# Fitting a nanobody to phosphoribosylanthranilate isomerase

A binder at this site must satisfy charged helical side chains, exposed loop backbone and greasy strand residues all at once, covering nonpolar surface without stranding polar groups. The target was N-(5'-phosphoribosyl)anthranilate isomerase from Planctomycetota, an enzyme of tryptophan biosynthesis, and the binder was a 125-residue nanobody. All structures and binding effects described here were predicted, not measured.

Target sequence: MIRVKICGITTVEDARMASEAGADALGFNFYQQSPRSVSVEMAVQIAHAIPADVVRVGVFVNETVQSIRRVVEQVGLDQVQLHGDEPPEFLANFVDVSLIRAFRCRDEGWGPVQSYLEQCTKQNVTPAAVLLDAYSANSYGGTGHRLDWHMVADRERSIGDMPTLLAGGLNPDNVGDAITIARPTGVDVASGVETEPGIKSKELVTRFVNASRRAFENPQ

Starting nanobody: QVQLQESGGGLVQPGGSLRLSCAASGFSSSIYAMGWFRQAPGKEREFVAASNLITGKTNYADSVKGRFTISTDNAKNTVYLQMNSLNSGDTAVYYCAAVGTREKKKGVPIFKYYWGQGTQVTVSS

Numbering runs sequentially along each chain, without an antibody scheme. Every variant was built on and compared with the incumbent, the best design up to that point, and all mutations were in the nanobody.

Variant 1. K57Y replaced a CDR2 lysine that rested against target V95. By the model, the variant was far less likely to bind and was dropped. No reliable complex emerged, so one can only infer that a rigid aromatic ring fitted this spot poorly.

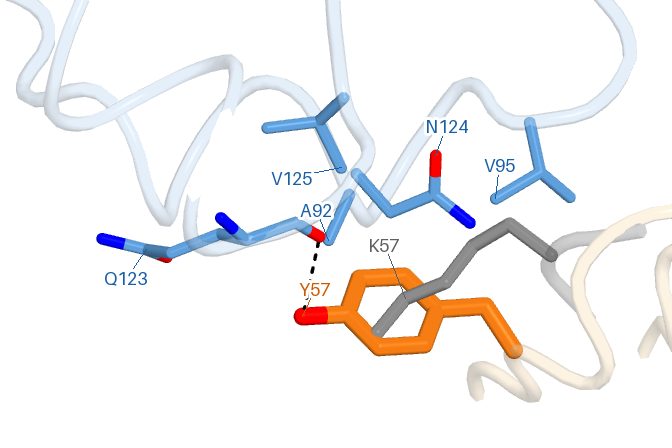
K57Y near target V95, Q123 and N124, with the old side chain gray, the new one orange and target residues blue. Dashes in these pictures mark polar contacts in a single prediction; some don't hold up in repeat predictions, and the text doesn't count them.

Variant 2. K106G removed a CDR3 side chain that only grazed target D53. Binding became much more likely in the model, and this was the new incumbent. The glycine merely brushed target M1 and R3, but binder K104, V108 and Y113 gained packing on target M1, A129 and D96, respectively. Binder K112 also lost a repulsive approach to target R56. Glycine's flexibility, or the lost positive charge, probably let the loop settle more comfortably.

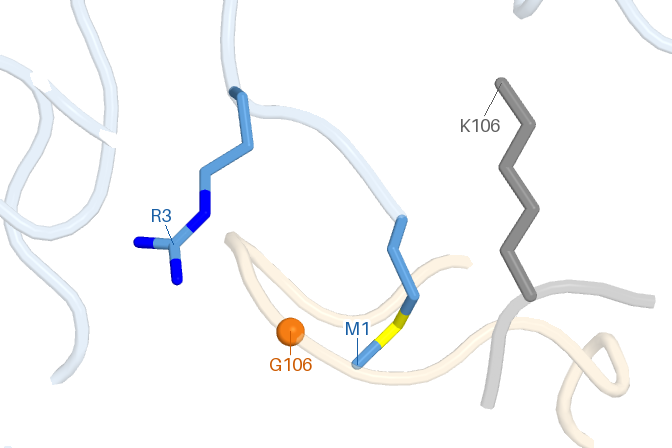
K106G beside target M1 and R3, with the old binder overlaid on the new pose.

Variant 3. T55R, P109D and F111P came together. In CDR2, T55 had packed on target N124 and hydrogen-bonded to it through its backbone; in CDR3, P109 had lain against target M1 and P163, and F111 against S98. The model rated this variant far less likely to bind, and it was discarded. R55 kept the packing without the hydrogen bond, D109 hardly reached target Q79, and P111 met target Q79 and S98. Trading proline's nonpolar contacts for a charge may have hurt, but no mutation was isolated.

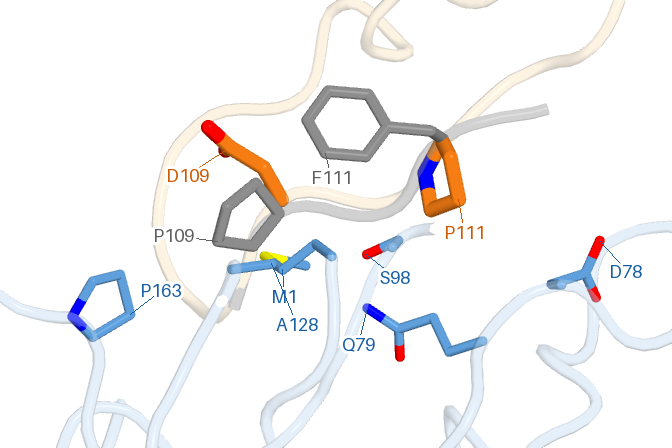
F111P and P109D near target M1, Q79, S98 and P163.

Variant 4. V108W enlarged a CDR3 valine that packed on target A129, L165 and T185 and shared a backbone hydrogen bond with I2. The predicted likelihood of binding stayed about the same, so the incumbent remained. Tryptophan spread across target I2, R3, A129, L165 and G186 and hydrogen-bonded to Q79. However, the backbone bond disappeared, as did binder K104 and I110's packing on target M1, so gains and losses perhaps cancelled.

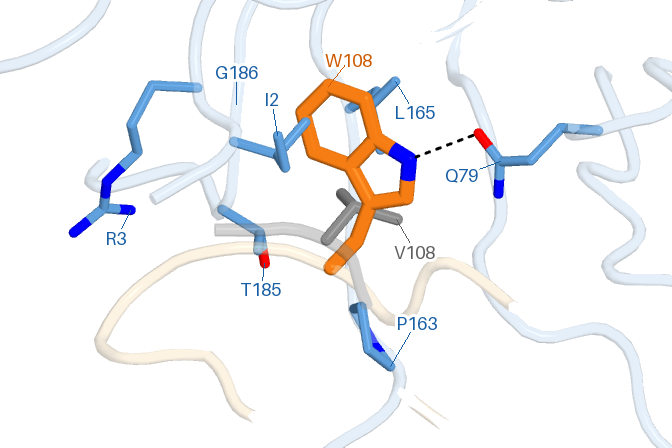
V108W among target I2, R3, Q79, L165 and G186.

Variant 5. I54V, G100V and I110V introduced valines into CDR2 and CDR3. Only I110 had made steady contacts, with target M1, I2 and V55. This variant was more likely to bind, by the model, and all three mutations were carried forward. V110 retained target M1 and V55, while V54 and V100 made no lasting contact. Binder N59 gained a hydrogen bond to the target V95 backbone and F111 reached V97, though Y113 lost its packing on D96. A subtle change in loop shape is plausible, but the credit cannot be divided.

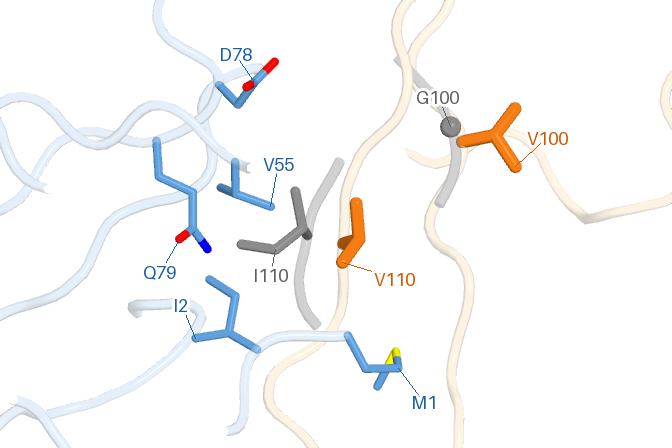
I110V and G100V, shown with target M1, I2, V55, D78 and Q79.

Variant 6. V108W was tried on the new incumbent, where the valine still touched target A129, L165 and T185 and bonded to the I2 backbone. The design came out far less likely to bind in the model and was rejected. Tryptophan now contacted target I2, K5, D24, A25, V55 and L165, again hydrogen-bonding to Q79. The I2 backbone bond was lost, along with binder N59's bond to target V95 and V110's packing on M1. The ring's fit apparently depended on the surrounding loop.

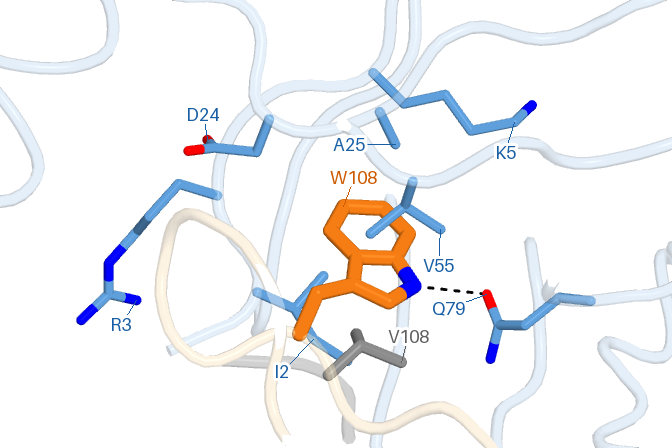
V108W near target I2, K5, D24, A25 and Q79, with the old binder overlaid on the new pose.

Variant 7. K57R and P109Y changed a lysine that now bonded to the target Q123 backbone and packed on N124, and a proline that sat against target P163. Modelled binding was much less likely, and neither mutation was kept. Arginine preserved the lysine's contacts and added target V125, whereas tyrosine left P163 and only skimmed Q79 and S98. Binder N59's bond to target V95 also went, as did F37's packing on E73. Losing proline is the stronger suspect, echoing variant 3, though neither variant separated it out.

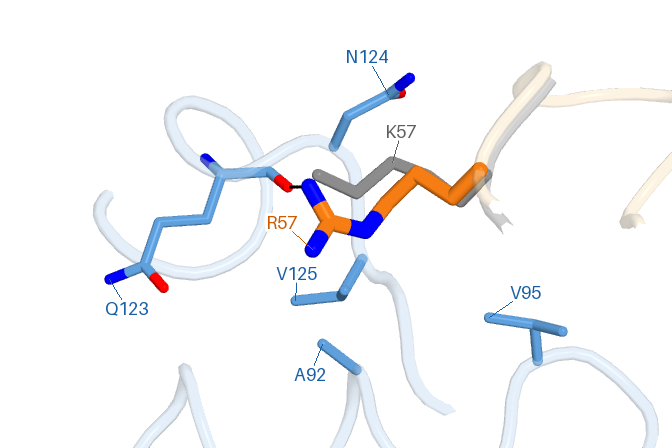
K57R beside target Q123, N124 and V125.

Variant 8. V108I added one carbon to the valine lying on target A129, L165 and T185. The model found it about as likely to bind, leaving the incumbent in place. Isoleucine kept those contacts and the backbone bond to target I2, and added packing on I2 and P163, while binder V110 lost target M1. The extra bulk seemed to be tolerated without reward.

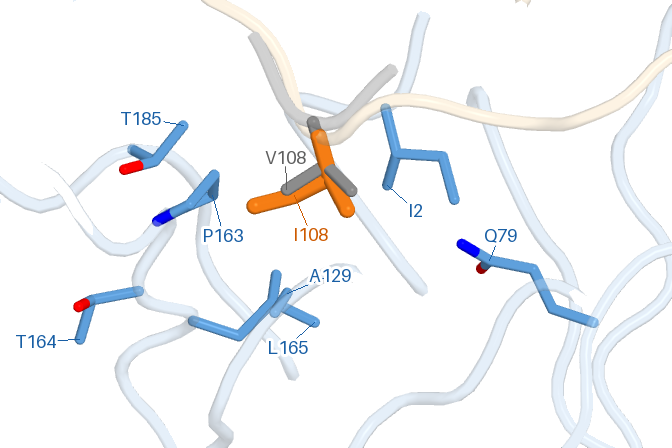
V108I among target I2, A129, P163, L165 and T185.

Variant 9. N59Q lengthened a CDR2 asparagine that packed on target N93 and V95 and hydrogen-bonded to both backbones. This made the nanobody far less likely to bind, by the model, so asparagine stayed. Glutamine kept the packing and the N93 bond but exchanged the V95 bond for one to target R69. The shorter amide probably had the reach needed to bridge both backbone sites.

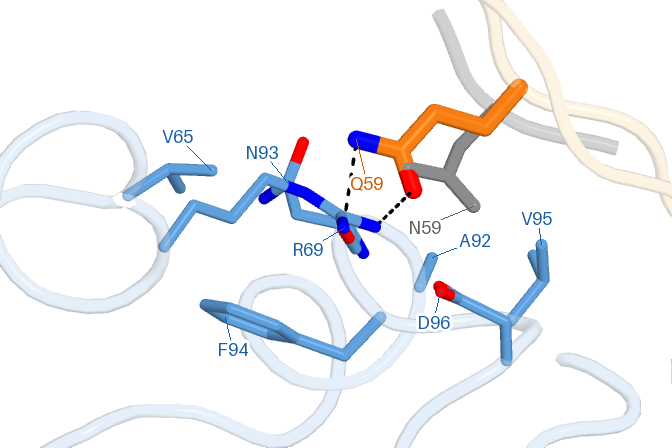
N59Q near target R69, N93 and V95.

Variant 10. T101P and V108W were combined in CDR3. T101 had no steady target contact, while V108 had its usual partners, target I2, A129, L165 and T185. The pair was predicted to be more likely to bind and became the incumbent. Tryptophan packed on target I2, R3, A25, L165 and G186 and hydrogen-bonded to Q79. Binder R102 gained a bond to the target D53 backbone, K104 moved from M1 to I2, and P109 reached A128, although V110 lost M1 and F111 lost V97. P101 made no steady contact, yet it was the only difference from variant 6. It may have restrained the loop in a shape that suited tryptophan, but it was never tested alone.

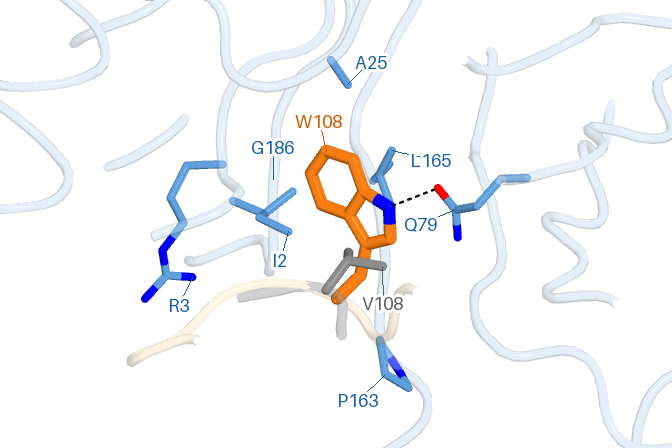
V108W among target I2, R3, A25, Q79, L165 and G186.

Variant 11. T55I replaced the threonine that packed on target N124 and bonded to it through its backbone. Binding was no more or less likely to any clear degree in the model, and the incumbent stood. Isoleucine kept both interactions, suggesting that the hydroxyl was dispensable. Binder K57 gained target V125, while K104 lost I2.

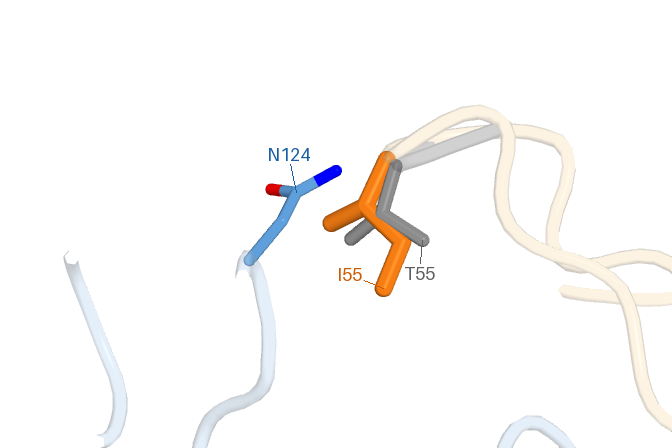
T55I next to target N124.

Variant 12. Y32R and N59E altered a CDR1 tyrosine at the fringe of target V95 and the asparagine bridging the N93 and V95 backbones. By the model, the result was far less likely to bind, and it was set aside. No trustworthy pose was available to inspect. Glutamate cannot donate hydrogen bonds as asparagine does, and it shares glutamine's extra length, but R32 could also have contributed.

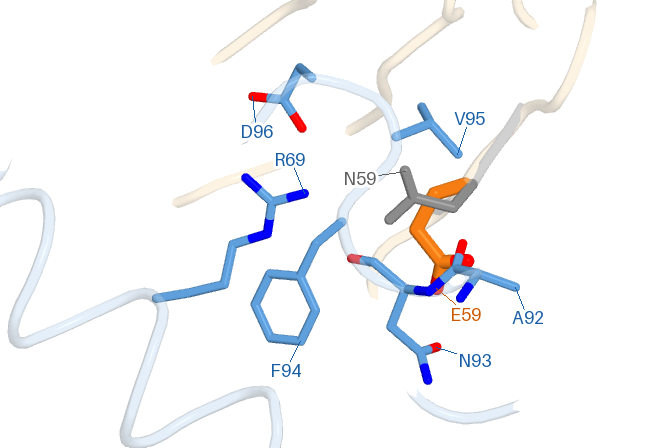
N59E near target N93, V95 and D96, with the variant overlaid on the earlier design's pose.

Variant 13. N52Y and G106E changed a CDR2 asparagine that packed on target V95 and bonded to its backbone, and the glycine skirting target M1 and I2. The variant was much less likely to bind in the prediction and was dropped. E106 formed a salt bridge with target R3 and a backbone bond with I2. Y52, however, barely reached target V95 and N124, and binder A33, F37 and E44 lost interactions with target D96, E73 and Q74, respectively. Losing either the small amide or glycine's freedom could have outweighed the new salt bridge.

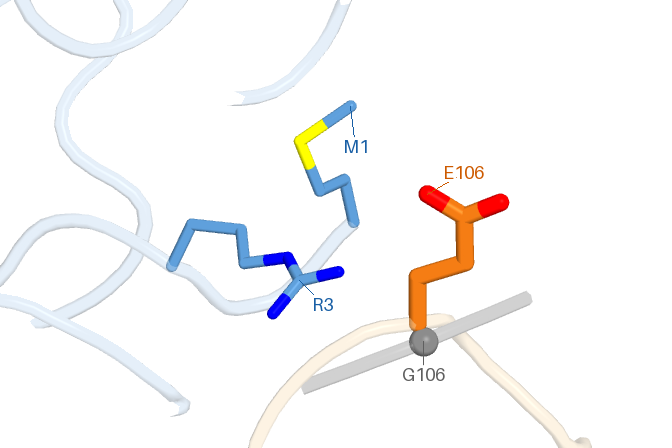
G106E beside target M1 and R3.

Variant 14. S51V replaced a CDR2 serine in only glancing contact with target V95. The modelled chance of binding was essentially unchanged, and serine was retained. Valine was just as peripheral, which probably explains the indifference.

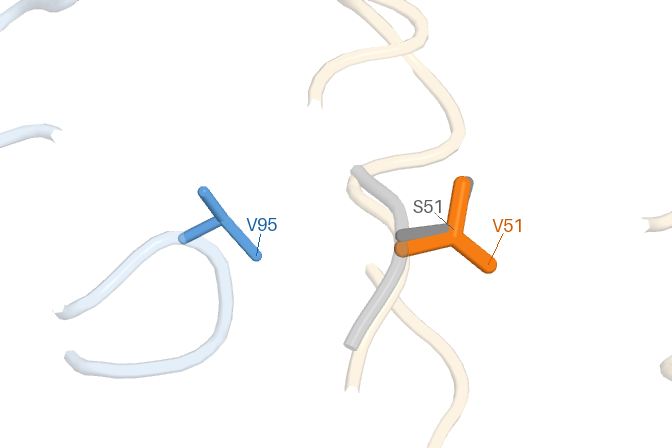
S51V near target V95.

Variant 15. K57V, G107Y and W108H arrived together. K57 had packed on target N124, G107 had brushed I2, R3 and T185, and W108 had covered the patch around I2 and L165 while bonding to Q79. The model judged the variant less likely to bind, so none was kept. V57 touched target V95 and N124, Y107 lay on M1 and P163, and H108 shifted to A128, A129 and P163. Backbone hydrogen bonds from binder T55 to target N124 and from P109 to Q79 also vanished. Giving up tryptophan's contacts was a plausible cost, though the mutations were not separated.

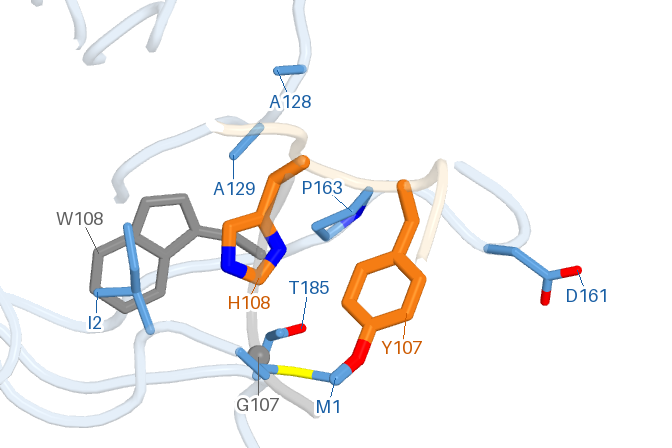
W108H and G107Y near target M1, A128, A129 and P163.

Variant 16. S51T and V99P changed residues that scarcely touched the target, S51 at V95 and CDR3's V99 at D96. Binding was far less likely by the model, and the incumbent stayed. No dependable pose resulted, so contacts offered no explanation. Since similarly sized valine had been tolerated at 51, proline distorting the base of CDR3 is the likelier cause.

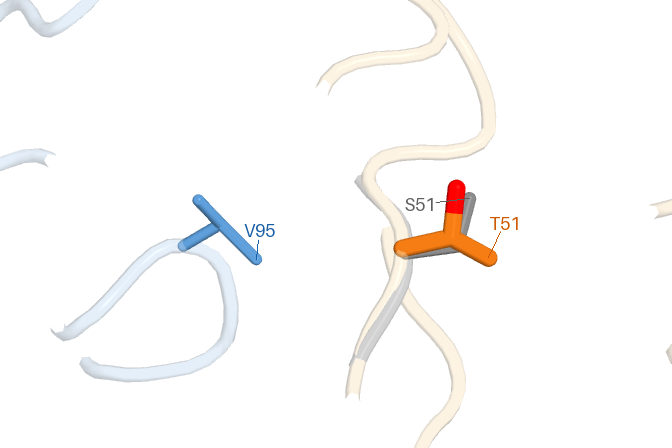
S51T near target V95, with the variant overlaid on the earlier design's pose.

The best design overall was variant 10, carrying I54V, G100V, T101P, K106G, V108W and I110V. Its predicted interface was confident, and by the model it was far more likely to bind than the starting nanobody.

Final nanobody: QVQLQESGGGLVQPGGSLRLSCAASGFSSSIYAMGWFRQAPGKEREFVAASNLVTGKTNYADSVKGRFTISTDNAKNTVYLQMNSLNSGDTAVYYCAAVVPREKKGGWPVFKYYWGQGTQVTVSS

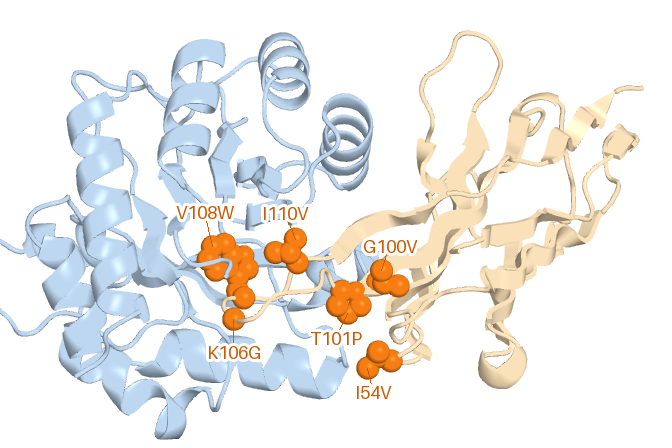
The final complex, with the target pale blue, the binder pale orange and side chains that differ from the start as orange spheres.

For this target, the predictions favored short amides at binder positions 52 and 59, bonding to the backbone around target N93 and V95. Binder Y113 bonded to target D96, and framework E44 and R45 formed salt bridges with target R70 and E73, although those three binder positions were never varied. At binder 55, threonine or isoleucine served equally against target N124.

In CDR3, the predictions favored glycine at 106, proline at 109 against target P163, and a hydrophobic residue at 108 against target L165. Valine and isoleucine both fitted at 108, while tryptophan came out ahead only alongside P101. They argued against tyrosine at 57 and a longer side chain at 59 and, less certainly because these came in combinations, against replacing N52 or P109 or putting proline at 99. Added contacts counted for little when the existing backbone hydrogen bonds and loop shape appeared to suffer.